# Stepwise mutation of a nanobody against an Actinomyces DUF86 protein

The target was a DUF86 domain-containing protein from Actinomyces, possibly a single domain of it.

Target sequence: MRLTAYQLCQEALLHCERARRYAERDLSDPVVVDAIALRMAAMIDVLHRLPDSVRQECFGDEWGDIWGMRNRIVHGYMTVDPRVITLTVQQDLAQVEHEVRCWMQDHAQ

Starting nanobody (numbered sequentially, like the target): QVQLVESGGGLVQAGGSLRLSCAASGSILSKRNSGWYRQAPGKQRELVAAIRSSGRASYADSVKGRFTLSRDNAKNTVYLQMNSLKPEDTAVYYCNVGIFKSYWGQGTQVTVSS

A model of the two together, with the target as the first chain:
């Protein structure tokens, strides 16, 4: 394990910030949507490396839904509706970011 | 199935108070994160306040000290107490439950006159 839980949260937030920035571009451009999907999947993969207790504290019973999105991107990218990607980044990403930041604030040294 | 019903919006003078309520059908609040978002005309929807399934609340910097989020699990309801309201708080306020498989209310208008 290369990173502490706090460092994993920092890495996840870097991916989150990039996804948010890409979402300010032309969302009808498939390159932009692919970049957003990549960053969302990377963020979730980093969060998956967290201890189970940390994920439970941040997301509770909702982790399954978050992990399910990552699996659709990675294993079904040719069938993922680009509108699902853009709606998720526009509507749900802020809450994931918020919960991660709250955990980091509670565990700052 | 889950439905969210917001109430408590309206017109209020600057410095006034409003209390928003979000009643959920079904017992989902004790196991899911929930919160309030707002959207002013021409702006993106922004997070105002969130409460974790554990009961811990957190707030956007722009509303800290003025807004208080609480949850009543027995009534399956989330509340947003808004004090010291400012014209820049004018927006449609949306209740939200869950992440990535989330439920949203239809919104309630809050208008703060100067």
């Amino acid at each position: 394990m290369r990173l502490t839980a706090y460092q994993l949260c920092q890495e996840a937030l870097l991916h989150c910030e990039r996804a948010r920035r890409y979402a300010e571009r032309d969302l009808s451009d498939p390159v932009v949507v692919d970049a957003i999907a990549l960053r969302m999947a990377a963020m979730i993969d980093v969060l998956h490396r967290l201890p189970d207790s940390v994920r439970q504290e941040c997301f509770g019973d909702e982790w399954g839904d978050i992990w399910g999105m990552r699996n659709r991107i990675v294993h079904g990218y040719m069938t993922v509706d680009p509108r699902v990607i853009t709606l998720t980044v526009q509507q749900d990403l802020a809450q994931v970011e918020h919960e991660v930041r709250c955990w980091m604030q509670d565990h700052a040294q | 199935q889950v439905q969210l019903v917001e109430s408590g919006g309206g017109l209020v003078q600057a410095g006034g108070s409003l209390r928003l309520s979000c009643a959920a059908s079904g017992s989902i609040l004790s196991k899911r994160n929930s919160g309030w978002y707002r959207q002013a005309p021409g702006k993106q929807r922004e997070l105002v306040a969130a409460i974790r399934s554990s009961g811990r609340a957190s707030y956007a910097d722009s509303v800290k000290g003025r807004f208080t989020l609480s949850r009543d699990n027995a009534k399956n309801t989330v509340y947003l107490q808004m004090n010291s309201l400012k014209p820049e708080d004018t927006a449609v306020y949306y209740c939200n439950v869950g992440i990535f498989k989330s439920y949203w209310g239809q919104g309630t208008q809050v208008t703060v006159s100067s």

All structures and binding effects described here were computed by a structure prediction model, not measured in a laboratory.

## Step 1: Arg56Tyr

The starting nanobody could not be placed reliably on the target, so its CDR2 residue Arg56 had no known partner. Tyrosine there was predicted to bind worse. The placement remained uncertain, leaving no contacts to explain the drop.

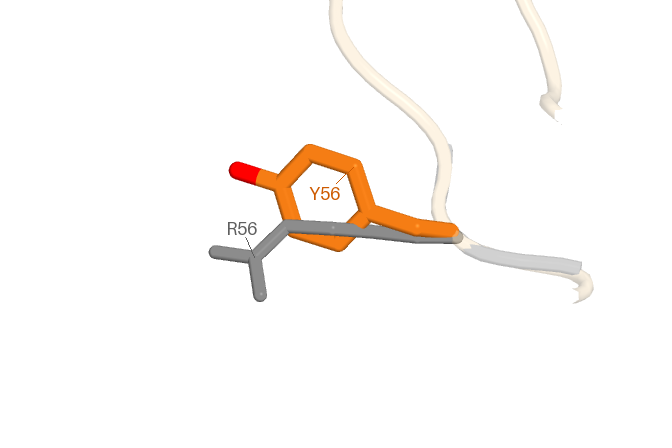
Arg56Tyr, with the old binder laid onto the new pose, the old side chain gray and the new one orange; target residues, blue in these close-ups, are too distant to appear. Here and below, any dashes link polar atoms that lie close in one sampled model; the discussion ignores those that don't recur across predictions.

## Step 2: Ile99Asn

Ile99, in the binder's CDR3, likewise had no established contacts. Replacing it with the polar asparagine came out behind in the prediction. No dependable pose emerged, and the starting design remained the current lead.

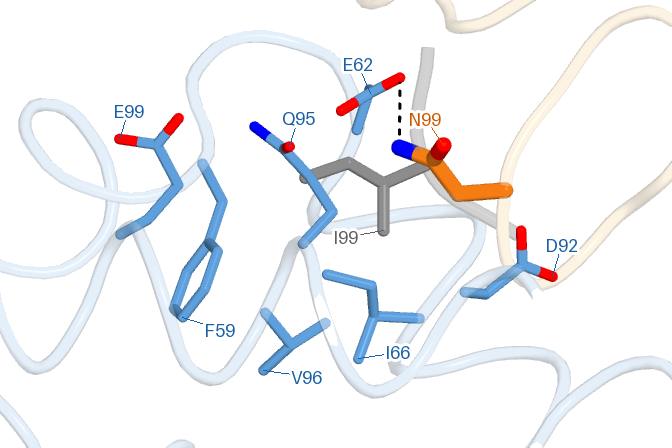
Ile99Asn with target residues including Phe59, Ile66 and Val96.

## Step 3: Ile99Lys

The same isoleucine, its partners still unknown, became a positively charged lysine. This variant was a poorer predicted binder than the current lead, again without a settled pose. Two polar replacements suggested that hydrophobic character mattered here.

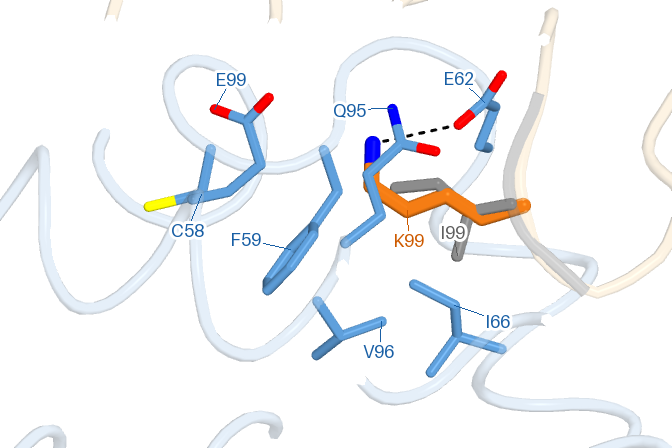
Ile99Lys with target residues including Phe59, Glu62 and Val96.

## Step 4: Asn33Asp

Binder Asn33, in CDR1, had no contacts that could be assigned. Exchanging its amide for a negatively charged carboxylate was computed to be unfavorable. The complex stayed poorly defined, so no structural cause could be identified.

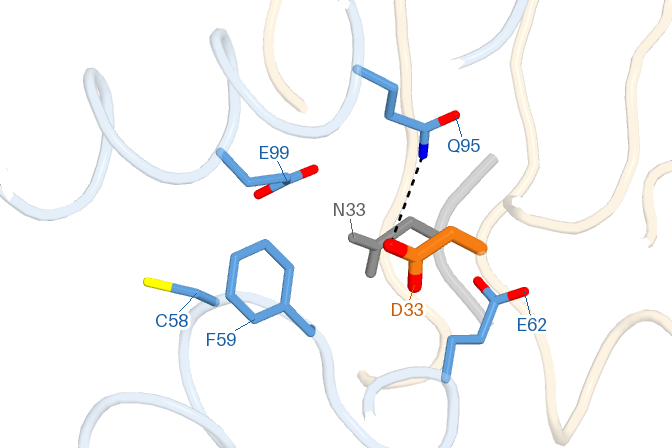
Asn33Asp with target residues including Glu62, Gln95 and Glu99.

## Step 5: Asn33Arg

The same asparagine, still without a defined partner, became a long, positively charged arginine. The variant came out far ahead in the prediction and became the current lead.

The nanobody now had a credible pose on the target's helices. Arg33 formed a salt bridge with target Glu99, hydrogen-bonded to His98 and lay against Gln95 and Glu99, while its backbone hydrogen-bonded to Glu62. Its reach and charge probably anchored the binder on this acidic patch, which would also explain why aspartate fared poorly.

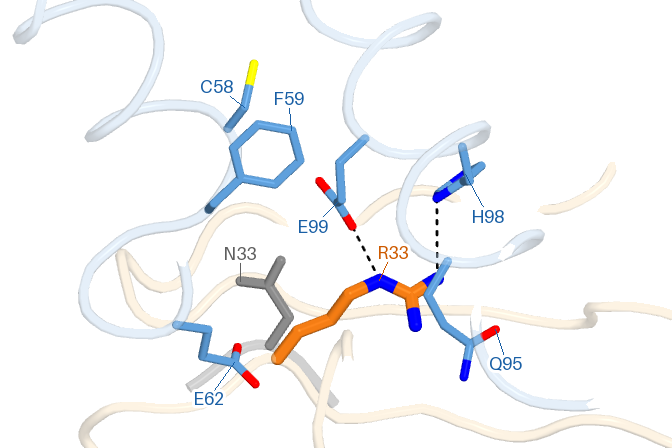
Asn33Arg with target residues including Glu62, Gln95, His98 and Glu99.

## Step 6: Arg32Asn

In the current lead, the neighboring CDR1 residue Arg32 rested against target Glu62. Asparagine in its place was predicted to bind much worse.

Asn32 still touched Glu62, and binder Arg33 and Asn96 gained hydrogen bonds to target Gln95, but the backbone bond from binder Lys101 to target Asp92 disappeared. A short, neutral side chain probably complemented the acidic surface less well than a long, positive one.

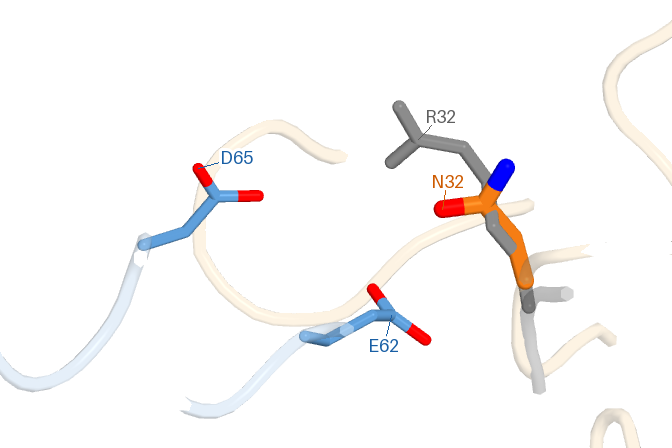
Arg32Asn with target Glu62 and Asp65.

## Step 7: Gly98His

Binder Gly98, in CDR3, only grazed target Glu62 and Gln95. The predicted effect of putting histidine there was strongly negative, and the pose became unreliable. There may have been no room for a side chain, or the loop may have needed glycine's backbone freedom.

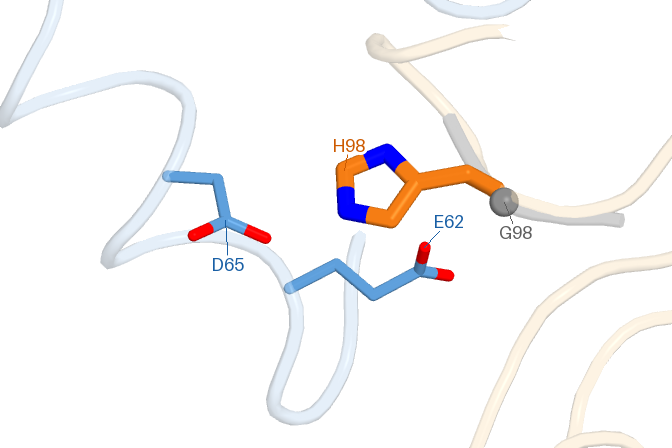
Gly98His, with the variant laid onto the earlier design's pose, beside target Glu62 and Asp65.

## Step 8: Arg52Phe

Arg52, in the binder's CDR2, lay against target Glu99, forming a salt bridge with its side chain and a hydrogen bond with its backbone. The phenylalanine variant was a far poorer predicted binder and could not be placed with confidence. An aromatic ring can supply neither polar interaction, which probably accounted for the loss.

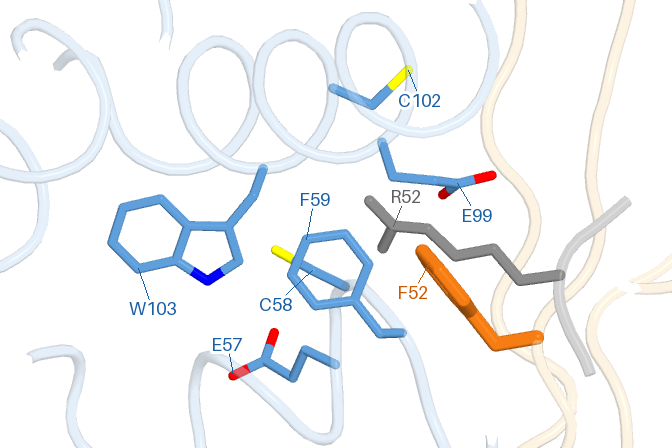
Arg52Phe with target residues including Glu57, Glu99 and Trp103.

## Step 9: Ser53Lys

Binder Ser53, also in CDR2, just brushed target Gly60. Lengthening it to lysine was computed to be highly unfavorable.

Lys53 found no consistent partner. Binder Asn96 gained a hydrogen bond to target Gln95, while binder Lys101 lost its backbone bond to target Asp92. These changes did not clearly explain so large a drop, but they showed that extra positive charge was no general remedy.

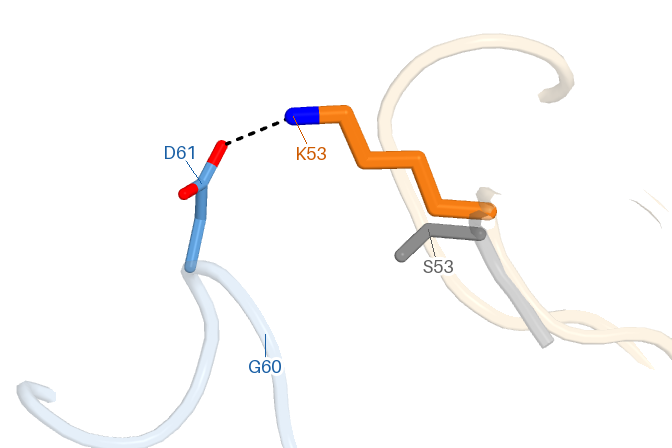
Ser53Lys with target Gly60 and Asp61.

## Step 10: Ser58Gly

The binder's Ser58, in CDR2, made a hydrogen bond to target His98. With glycine there, the design came out behind the current lead in the prediction.

Gly58 kept no lasting contact, and the backbone bond between binder Arg33 and target Glu62 also vanished. The serine hydroxyl probably helped hold the nanobody in register.

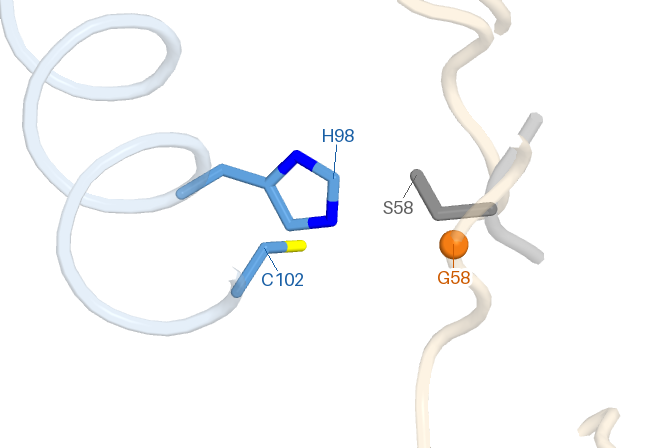
Ser58Gly with target His98 and Cys102.

## Step 11: Arg33Gln

Binder Arg33, which engaged target Glu62, Gln95, His98 and Glu99, was replaced by glutamine. The variant was predicted to bind far worse, and its placement became doubtful. Glutamine can form hydrogen bonds but is shorter and uncharged, so polarity alone was apparently insufficient.

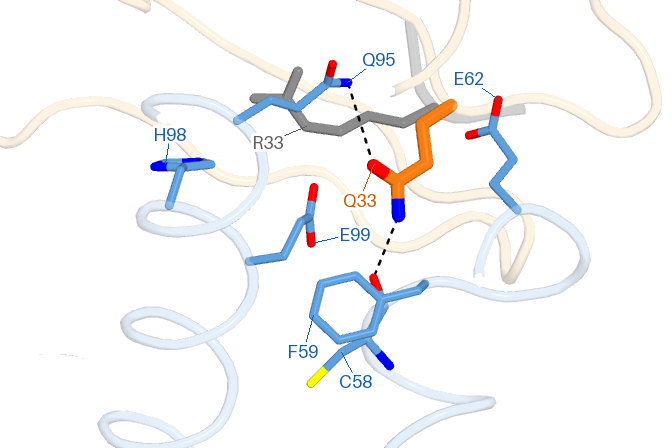
Arg33Gln with target residues including Gln95, His98 and Glu99.

## Step 12: Gly98Asp

Binder Gly98, in light contact with target Glu62 and Gln95, was next changed to aspartate. This fell far behind in the prediction and gave no trustworthy pose. Repulsion from Glu62 may have contributed, but the similar result with histidine pointed to a need for glycine itself.

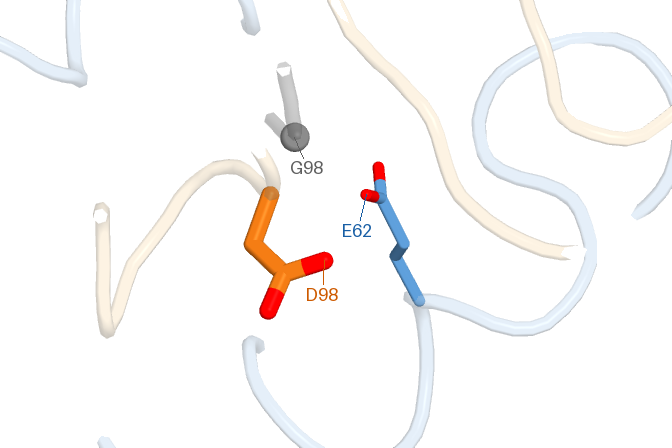
Gly98Asp with target Glu62.

## Step 13: Ile99Lys

This mutation was tried again, now alongside Arg33. In the current lead, binder Ile99 nestled against target Phe59, Glu62, Gln95 and Val96, with a backbone hydrogen bond to Glu62.

The predicted effect was strongly negative, and the pose was no longer well defined. Burying a charge against Phe59 and Val96 would be costly. A need for nonpolar packing also fitted the results of steps 2 and 3.

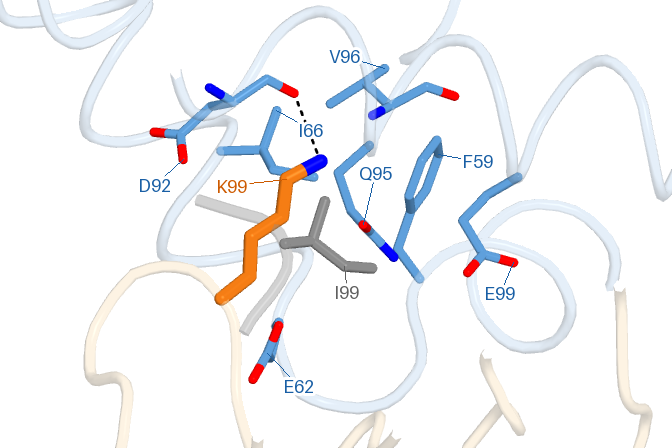
Ile99Lys with target residues including Phe59, Ile66, Gln95 and Val96.

## Step 14: Arg32Lys

Binder Arg32, lying against target Glu62, was exchanged for lysine. Predicted binding was essentially unchanged, and the current lead kept its arginine.

Lys32 retained the Glu62 contact. Binder Arg52 gained a hydrogen bond to the backbone of target Glu57, binder Ser102 gained one to target Gln95, and binder Trp104 settled against target Gln91. Together with step 6, this suggested that either long, positive side chain would serve.

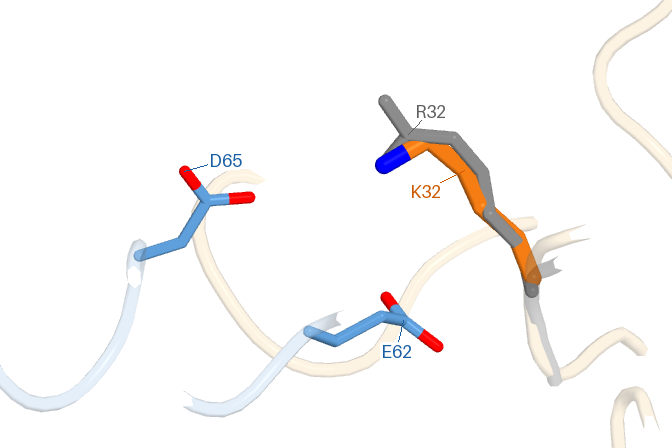
Arg32Lys with target Glu62 and Asp65.

## Step 15: Arg33Leu

Leucine replaced binder Arg33, the residue bonded to target Glu62, His98 and Glu99. The result was a much poorer predicted binder.

Leu33 kept the backbone bond to Glu62 and touched Glu62, Gln95 and Glu99, but lacked the salt bridge and the bond to His98. Binder Ile99 lost contact with target Phe59 and Val96, and binder Tyr37 stopped packing against target Gln95. New contacts, including a salt bridge from binder Arg32 to target Asp65, did not compensate. Arginine's charged tip seemed to help seat the wider interface.

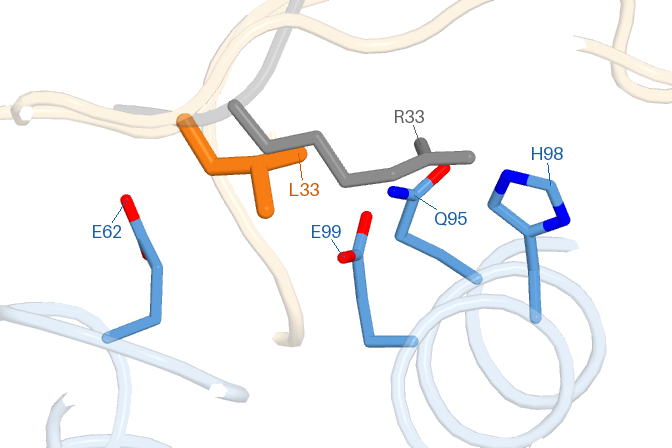
Arg33Leu with target Glu62, Gln95, His98 and Glu99.

## Step 16: Arg56Ser

In the current lead, binder Arg56 formed a salt bridge with target Asp106. Shortening it to serine was computed to be very unfavorable.

Ser56 made no persistent contact. Binder Tyr37 lost its hydrogen bond to target Gln95, binder Ile99 its packing there, and binder Lys101 its backbone bond to target Asp92. The charge may have helped orient the nanobody, consistent with tyrosine also faring worse in step 1.

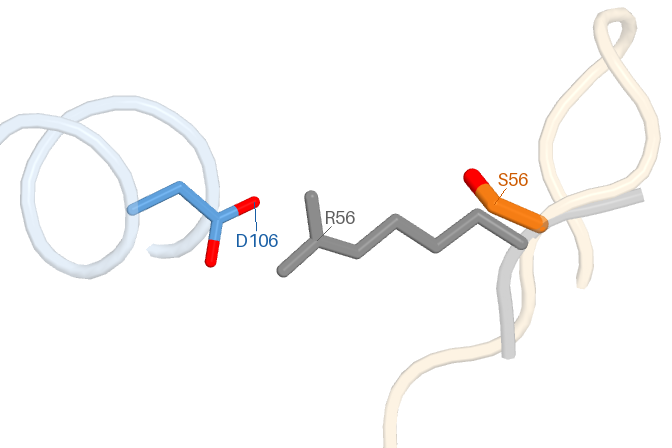
Arg56Ser with target Asp106.

## Step 17: Phe100Met

Binder Phe100, in CDR3, sat among target Asp65, Ile66, Met69, Thr88, Asp92 and Val96. The methionine variant was predicted to bind better and became the current lead, carrying Asn33Arg + Phe100Met.

Met100 kept all those neighbors except Val96, and binder Ile99 gained a backbone hydrogen bond to target Gln95. A slimmer, flexible hydrophobic side chain may have let the loop settle more comfortably against the helices.

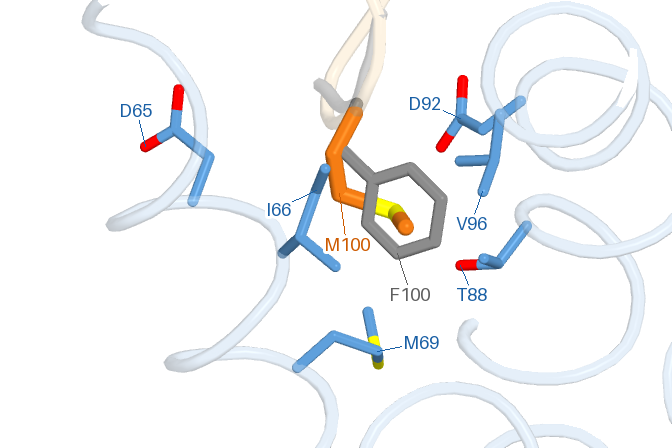
Phe100Met with target Asp65, Ile66, Met69, Thr88, Asp92 and Val96.

## Step 18: Ser102Arg

Binder Ser102, in CDR3, hydrogen-bonded to the backbone of target Gln91, and to target Asp92 through both its side chain and its backbone. Arginine there came out far behind in the prediction.

Arg102 merely skimmed target Gln91 and Gln95. Binder Arg33 and Ile99 lost backbone bonds to target Glu62 and Gln95, respectively. Binder Arg52 traded its salt bridge with target Glu99 for one with Asp106, while binder Lys31 and Arg32 picked up target Asp61. The bulky side chain probably could not fit where serine had, shifting the nanobody.

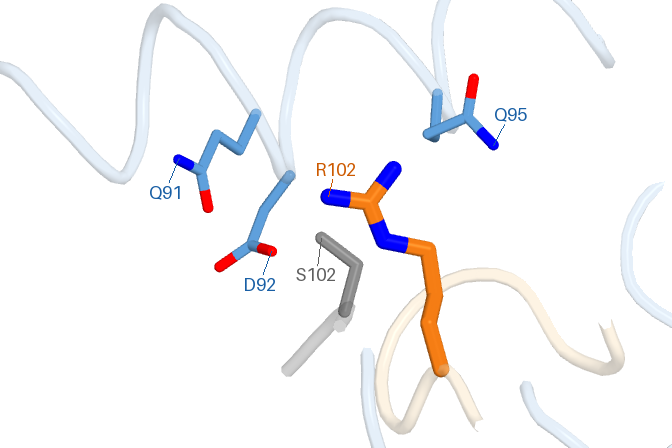
Ser102Arg with target Gln91, Asp92 and Gln95.

## Step 19: Lys101Asn

Binder Lys101, in CDR3, contacted the target only through a backbone hydrogen bond to Asp92. The predicted effect of asparagine was positive, and the mutation joined the current lead.

Asn101 kept the same bond, so the contacts did not explain the gain. Removing a positive charge in the vicinity of target Arg72 was one possible reason.

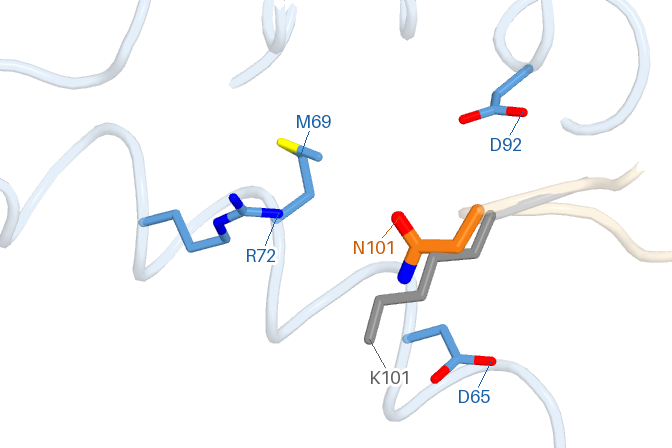
Lys101Asn with target Asp65, Met69, Arg72 and Asp92.

## The best design

The best design was Asn33Arg + Phe100Met + Lys101Asn. It was a far better predicted binder than the starting nanobody, with a confidently modelled interface.

Final sequence: QVQLVESGGGLVQAGGSLRLSCAASGSILSKRRSGWYRQAPGKQRELVAAIRSSGRASYADSVKGRFTLSRDNAKNTVYLQMNSLKPEDTAVYYCNVGIMNSYWGQGTQVTVSS

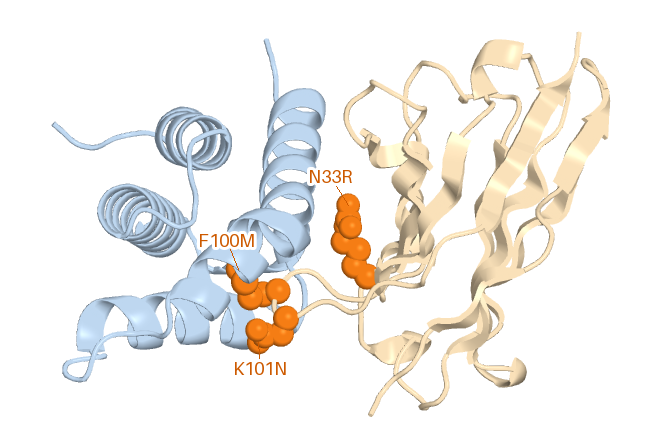
The whole final complex, with the target pale blue, the binder pale orange and the side chains that differ from the start as orange spheres.

## What this target wants from a binder

The predictions favored positive side chains placed against specific target acids. Binder Arg33 was decisive, bridging to target Glu99 and bonding to His98, with Arg52 also engaging Glu99. Position 32 suited arginine or lysine, and in the final model Arg32 formed salt bridges with target Glu62 and Asp65. Arg56 was worth keeping, although its bridge to target Asp106 was not among the final contacts.

In CDR3, the predictions favored glycine at 98, isoleucine at 99 against target Phe59, Ile66 and Val96, and methionine at 100 against target Ile66 and Met69. Asparagine at 101 and a small serine at 102 completed the loop's bonds to target Gln91 and Asp92. Binder Ser58 supplied a useful hydroxyl to target His98. Framework residues Tyr37, Leu47 and Trp104 met target Gln95, His98 and Gln91, respectively, but were never varied.

Changes to avoid, according to the predictions, were removing the positive charge at binder positions 32, 33, 52 or 56, adding a side chain at 98, making 99 polar, or putting long basic residues in place of the serines at 53 and 102.